# Side-chain swaps in a nanobody designed against GlpE

The target is the thiosulfate sulfurtransferase GlpE from Cyanobacteriota.

Target sequence: MASISSTQSNVIDLSPAEWVQSSKPLRLLDVRSRFEYTLFHAPNAINLSLPRILMAPVPLLRNWALPKWFWDLSKDEPIAIICLTAHRSPIAAQILANVGFTQVFNVTGGMMAWRKAGLPVCKGHSA

Starting nanobody, numbered sequentially like the target: DVQLVESGGGLVQPGGSLRLSCAASESIAGVPMMAWYRQGPGEQRELVAVIFRTGTGKYADSVKGRFTISRDNAKNMVYLLMSNLRPEDTAVYYCNRLSRGPWGQGTQVTVSS

Predicted starting complex, target first:
Amino acid sequence: MASISSTQSNVIDLSPAEWVQSSKPLRLLDVRSRFEYTLFHAPNAINLSLPRILMAPVPLLRNWALPKWFWDLSKDEPIAIICLTAHRSPIAAQILANVGFTQVFNVTGGMMAWRKAGLPVCKGHSA
Amino acid sequence: DVQLVESGGGLVQPGGSLRLSCAASESIAGVPMMAWYRQGPGEQRELVAVIFRTGTGKYADSVKGRFTISRDNAKNMVYLLMSNLRPEDTAVYYCNRLSRGPWGQGTQVTVSS
Repeated sequence: MASISSTQSNVIDLSPAEWVQSSKPLRLLDVRSRFEYTLFHAPNAINLSLPRILMAPVPLLRNWALPKWFWDLSKDEPIAIICLTAHRSPIAAQILANVGFTQVFNVTGGMMAWRKAGLPVCKGHSA
Repeated sequence: DVQLVESGGGLVQPGGSLRLSCAASESIAGVPMMAWYRQGPGEQRELVAVIFRTGTGKYADSVKGRFTISRDNAKNMVYLLMSNLRPEDTAVYYCNRLSRGPWGQGTQVTVSS
């Protein structure tokens, strides 16, 4: 009997407050556009847009779509994904889980919930 | 390095229950998140549940409502209570802090009629 597909790998949801509770920041990927990221973003978040992540499962495109340092990460690297309102981040999180990352988190409510919680934000091109 | 020893696995019928234990060689009181993972035959290891230092547990959708993670910081133990077990829960289960290794030997859970 075919089981429910495991292509929906396990992704765990965390609120912005729950993410902040970790003793070291989880690696945080902001999957919004570069423009959105530049306007405001979470401290230490690295911008890798959803369109680039959508190309990750395609073997011929993956090294072109995403930077070498990303593919050099251990697949056990804990990674949290954030977007604006958490519509894009679950998609990105599932893609990363499907390409082999074993510890993937989705930040619920996105940057809107982050700001509503009063957490710090940065501006500009760098994390 | 913290050594982690998983135990409590076994053979159980669908619908049954098991309680897994994870004994840590060092204090876990300061560890912000402890986790259970599982690896089925021919599959990648996947995250199942995490528990914060505060005792709050978070779960993968596949196990929500059926599994409960808990921790006893004084005894350096983490537990996974599994209820209403299904054949697809068959896997080797591992505990760890939310980290990149090292892994213990795991404990085998087999759900079969």

All structures and binding changes described here were predicted by computer, and none was measured.

## Step 1: Phe52Trp

In the starting design, the first incumbent, CDR2 residue Phe52 lay against the target's Leu14 and the helical Glu18 and Gln21. The calculation disfavored tryptophan here. No reliable pose emerged, but the larger ring may fit this patch poorly.

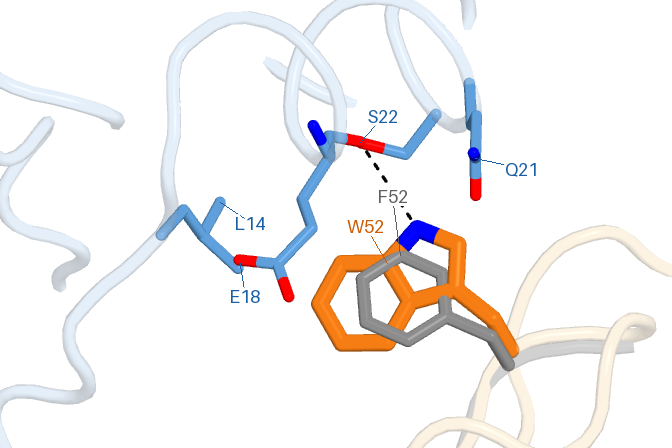
Phe52Trp near the target's Leu14, Glu18, Gln21 and Ser22, with the old side chain gray, the new one orange and the target blue. Each close-up shows one of several predicted models, with close polar atoms joined by dashes; the text counts only contacts that most of the models share.

## Step 2: Phe52His

Histidine next replaced the same phenylalanine on the Leu14 patch. This swap was strongly disfavored and left the binding geometry uncertain. A smaller, more polar ring probably covers leucine less well.

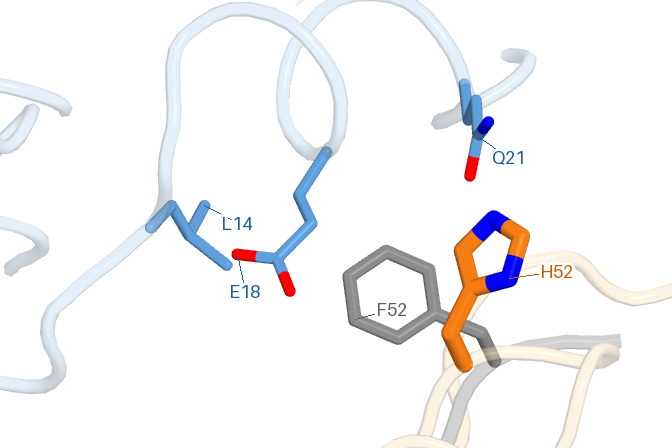
Phe52His with the target's Leu14, Glu18 and Gln21.

## Step 3: Val50Trp/Arg100Asn

Val50 in CDR2 rested on the target's Ile12, while Arg100 in CDR3 contacted its Asp76 and formed a salt bridge with Glu77. The calculation came out heavily against the pair, with no dependable pose. Crowding at Ile12 or the lost charge could each be responsible.

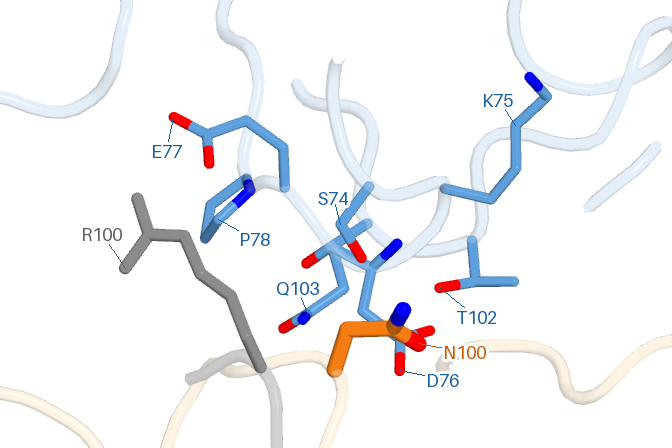
Arg100Asn laid onto the incumbent's pose, near the target's Asp76, Glu77 and Pro78.

## Step 4: Arg100Trp

Arg100, facing the target's acidic Asp76 and Glu77, was now swapped alone. Tryptophan was disfavored. The complex could not be modelled confidently, though a neutral ring would necessarily give up the salt bridge.

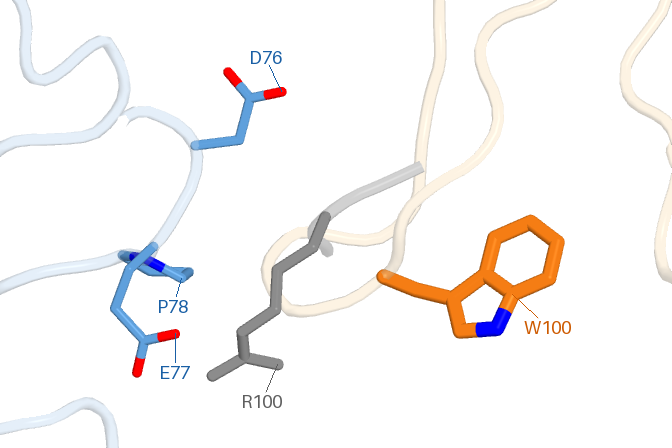
Arg100Trp beside the target's Asp76, Glu77 and Pro78.

## Step 5: Phe52Arg/Ser99Gly

This step replaced both Phe52, on the Leu14 patch, and CDR3's Ser99, whose backbone hydrogen-bonded to the target's Gln103. It was strongly disfavored and gave no trustworthy pose. The earlier results make the lost phenylalanine a suspect, but glycine could also have loosened CDR3.

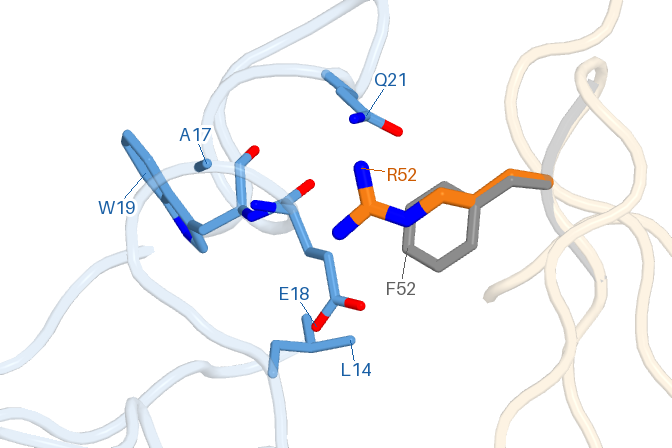
Phe52Arg laid onto the incumbent's pose, near the target's Leu14, Glu18 and Gln21.

## Step 6: Ser99Pro

Proline was tried in place of Ser99, the backbone partner of the target's Gln103. The calculation was essentially indifferent. Pro99 settled against the target's Pro25, while the hydrogen bond disappeared and the binder's Leu98 lost contact with the target's Phe105. The new packing may have offset those losses.

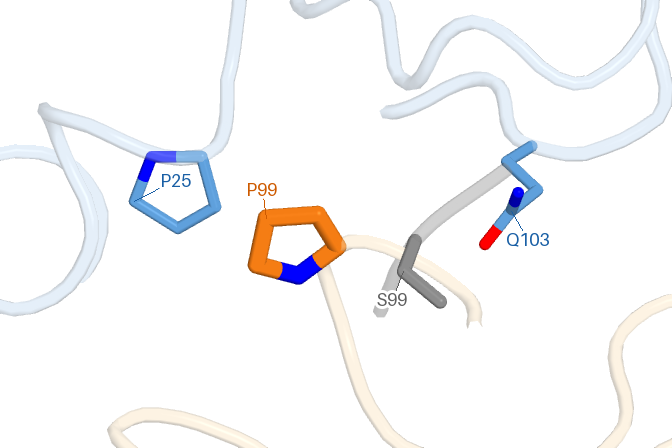
Ser99Pro with the target's Pro25 and Gln103.

## Step 7: Lys58Gly/Ser99Val

Lys58 in CDR2 formed a salt bridge with the target's Glu18, and Ser99 still had its bond to Gln103. Swapping both was heavily disfavored. Without a credible pose or separate tests, the lost charge pair is only one possible cause.

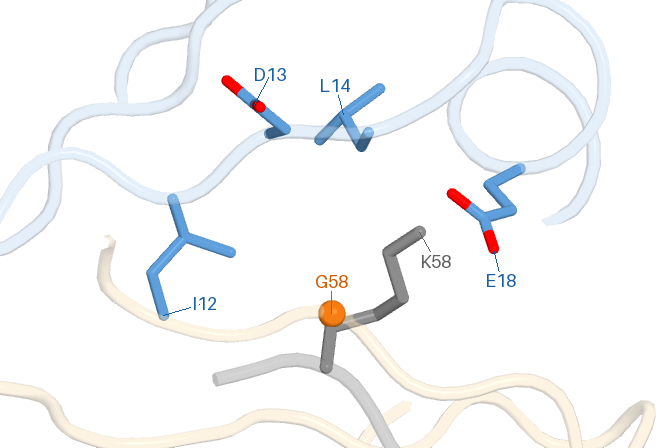
Lys58Gly near the target's Ile12, Asp13, Leu14 and Glu18.

## Step 8: Ser99Asn

Ser99, bonded to the target's Gln103, was exchanged for a larger polar residue. Asparagine was neither favored nor disfavored, so the incumbent stayed. Asn99 only grazed the target's Pro78 and Gln103, and the binder's Met33 gained packing on Phe105. As with proline, the serine's hydrogen bond appeared dispensable.

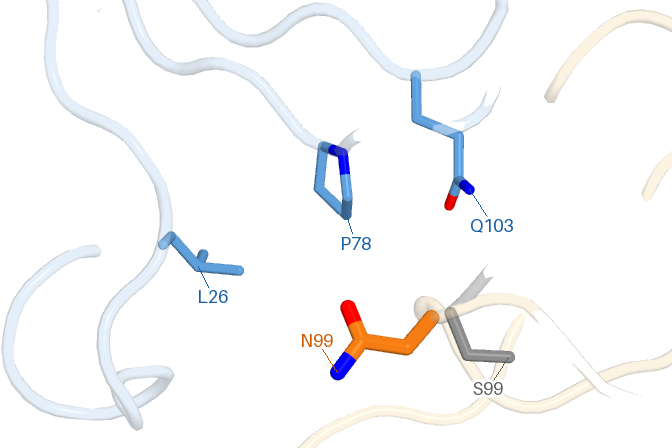
Ser99Asn with the target's Leu26, Pro78 and Gln103.

## Step 9: Met33Val/Phe52Ser

Met33 in CDR1 brushed the target's Phe105, and Phe52 covered Leu14, Glu18 and Gln21. The calculation strongly disfavored shrinking both, and could not place the variant confidently. Each swap removed nonpolar surface, so either may have contributed.

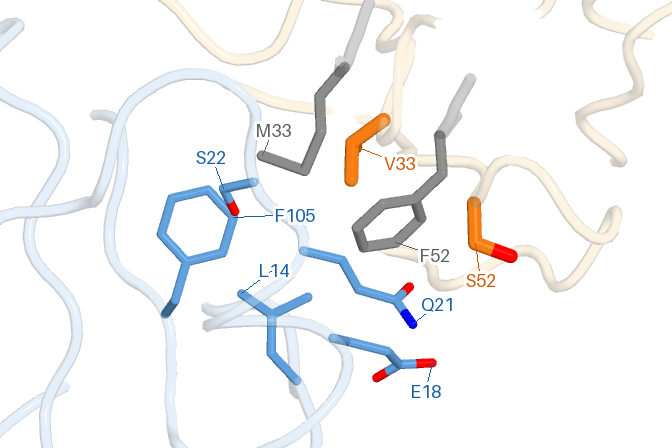
Met33Val/Phe52Ser near the target's Phe105, Leu14, Glu18 and Gln21.

## Step 10: Leu98Pro

Leu98 in CDR3 nestled among the target's Leu26, Pro78, Gln103 and Phe105. Proline came out about level with the incumbent and was not kept. It made only glancing contact with Pro78, Gln103 and Phe105, and the binder's Arg100 stopped packing on Asp76. These contacts do not explain why the swap cost so little.

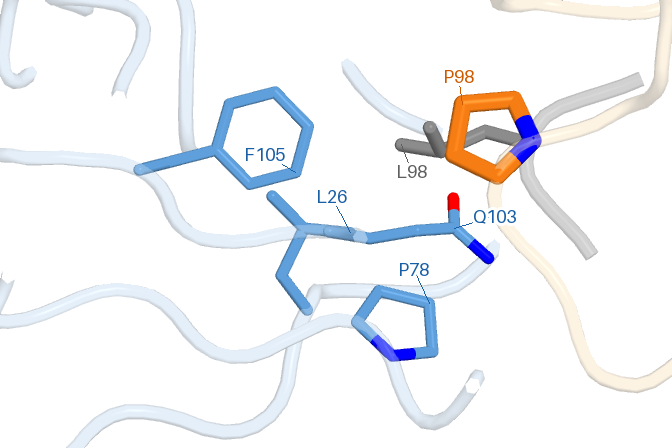
Leu98Pro among the target's Leu26, Pro78, Gln103 and Phe105.

## Step 11: Met33Gly

Met33, lightly touching the target's Phe105, was replaced on its own. Glycine was disfavored, and the pose was unresolved. So faint a contact hardly accounts for that; methionine may also support the binder's own structure.

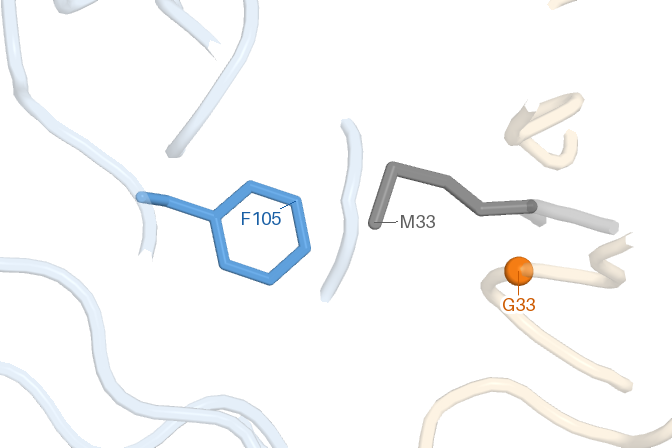
Met33Gly near the target's Phe105.

## Step 12: Pro32Asp/Leu98Ile

Pro32 in CDR1 sat against the target's loop residues Ser22 and Ser23, and Leu98 against Leu26, Pro78, Gln103 and Phe105. The calculation favored this pair, which became the incumbent.

Asp32 kept the packing and added hydrogen bonds to Ser23, including its backbone. Ile98 retained Pro78 and Phe105, while the binder's Lys58 gained contact with Leu14. A carboxylate suits a loop offering hydroxyl and amide donors, but the benefit cannot be assigned to either swap alone.

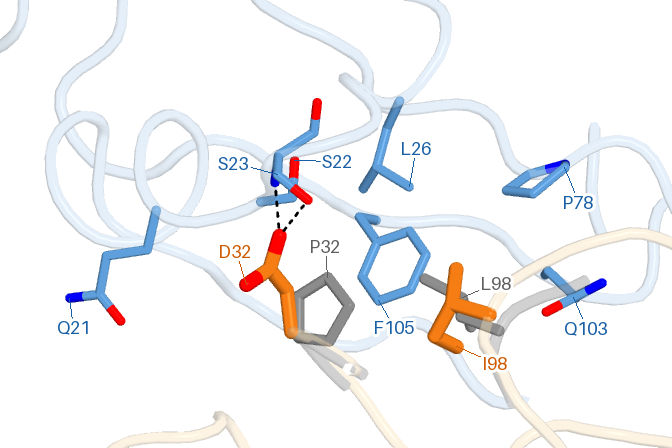
Pro32Asp/Leu98Ile with the target's Ser22, Ser23, Pro78 and Phe105.

## Step 13: Ser99Arg

In the new incumbent, Ser99 only skimmed the target's Pro78 and Gln103. Arginine was favored and carried forward.

Arg99 lay along the target's Lys24 and hydrogen-bonded to the backbone of Pro25. Elsewhere, the binder's Thr54 gained a hydrogen bond to Gln21, Ile98 a backbone bond to Gln103, and Arg100 a salt bridge with Asp76. Arginine's reach may have offered what proline and asparagine could not, although those were tested in the starting design and the gain may be partly indirect.

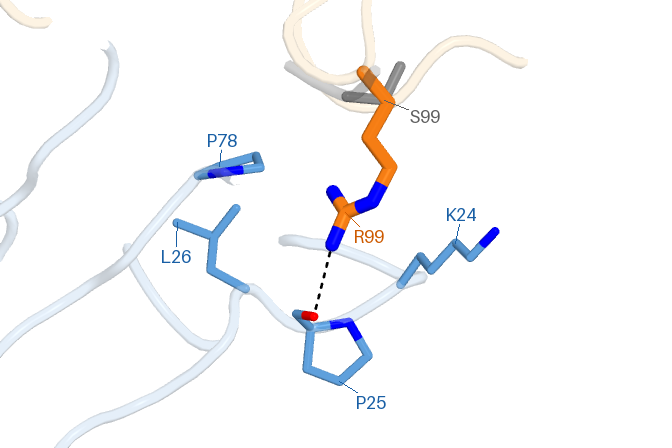
Ser99Arg with the target's Lys24, Pro25, Leu26 and Pro78.

## Step 14: Tyr59Asp

Tyr59 in CDR2 made only marginal contact with the target's Ile12. The calculation favored aspartate, and the swap joined the incumbent.

Asp59 was just as peripheral, so its own contacts do not explain the gain. The binder's Phe52 added packing on Ser22, Thr56 gained a hydrogen bond to Gln21, and framework Leu47 shifted from Phe105 to Gln103. The nanobody may have settled into a better fit.

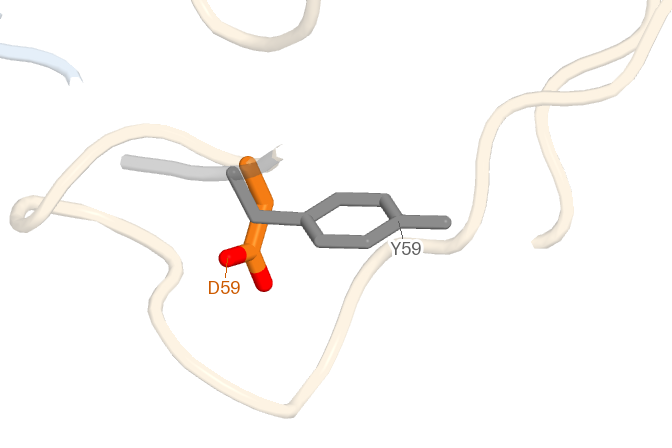
Tyr59Asp, with no target residue close enough to be drawn.

## Step 15: Lys58Ser

Lys58 now lay against the target's Leu14 and Glu18, with a salt bridge to the latter. Serine was disfavored. It hydrogen-bonded to the backbone of the target's Asp13, but the binder's Phe52 lost Gln21 and Ser22, and Met33 moved from Phe105 to Leu26. A short polar group apparently could not replace lysine's combination of length and charge.

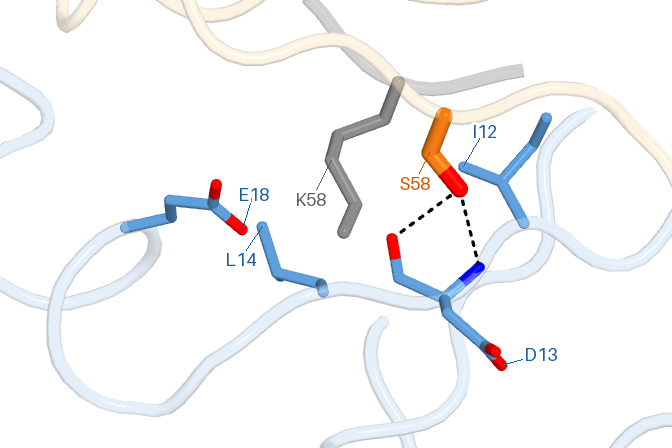
Lys58Ser with the target's Ile12, Asp13, Leu14 and Glu18.

## Step 16: Thr56Ser

Thr56 in CDR2 packed against the target's Glu18 and hydrogen-bonded to Gln21. The calculation disfavored removing its methyl group. Ser56 scarcely reached Glu18 and lacked the hydrogen bond. The binder's Thr54 and Lys58 lost packing on Gln21 and Leu14 respectively, though Leu47 regained Phe105. The methyl probably helped both to pack and to orient the hydroxyl.

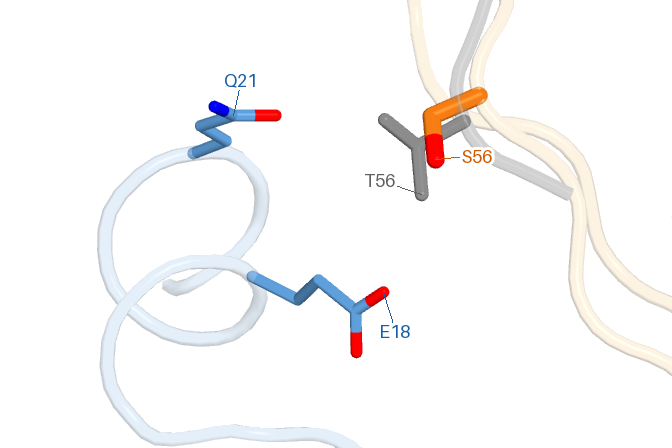
Thr56Ser beside the target's Glu18 and Gln21.

## Step 17: Asp32Ala/Phe52Arg

Asp32 hydrogen-bonded to the target's Ser22 and Ser23, and Phe52 spanned Leu14, Glu18, Gln21 and Ser22. Replacing them together was strongly disfavored, and no convincing pose was found. Losing the carboxylate, the ring or both could explain it.

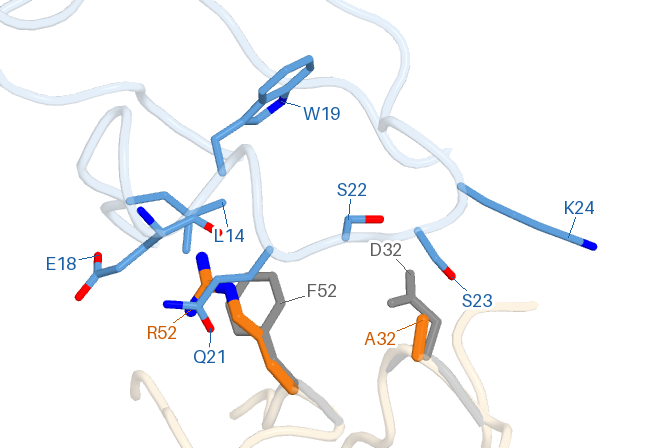
Asp32Ala/Phe52Arg laid onto the incumbent's pose, near the target's Leu14, Glu18, Gln21, Ser22 and Ser23.

## The final design

The best design was the incumbent from step 14, carrying Pro32Asp/Tyr59Asp/Leu98Ile/Ser99Arg. The calculation favored it over the start by a wide margin, with moderate confidence in the predicted interface.

Final sequence: DVQLVESGGGLVQPGGSLRLSCAASESIAGVDMMAWYRQGPGEQRELVAVIFRTGTGKDADSVKGRFTISRDNAKNMVYLLMSNLRPEDTAVYYCNRIRRGPWGQGTQVTVSS

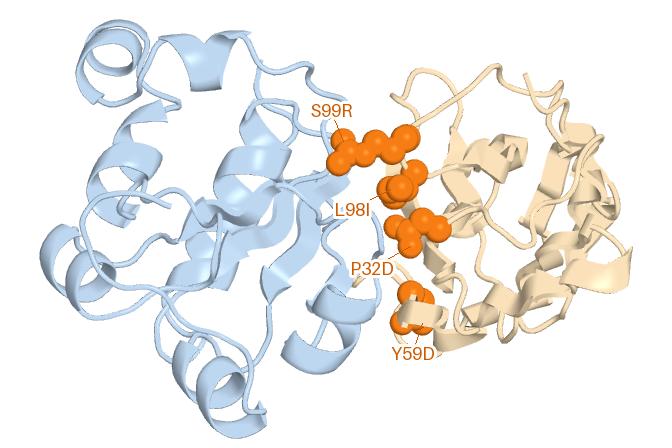
The final complex, with the target pale blue, the binder pale orange and the side chains that differ from the start as orange spheres.

## What GlpE wants from a binder

Around the target's Leu14, Glu18 and Gln21, the predictions favor phenylalanine at binder position 52, threonine at 56 and a long, positive side chain such as lysine at 58. Every variant lacking Phe52 was disfavored, as was serine at 56 or 58.

The target's Ile12 and Phe105 were met by nonpolar binder residues: Met33, Leu47, Val50 and Ile98. Gln103 hydrogen-bonded to Tyr37 and the Ile98 backbone. The predictions argue against glycine at 33, whereas position 98 tolerated proline.

At the target's loops, the predictions favor Arg100 near the acidic Asp76 and Glu77, and Asp32 against Ser22 and Ser23, though Asp32 was introduced only together with Ile98. Tryptophan at 100 is best avoided. Arginine at 99 and aspartate at 59 were each favored alone, perhaps through the wider fit: in the final model Arg99 simply rested on the target's Pro78, and Asp59 made no substantial contact.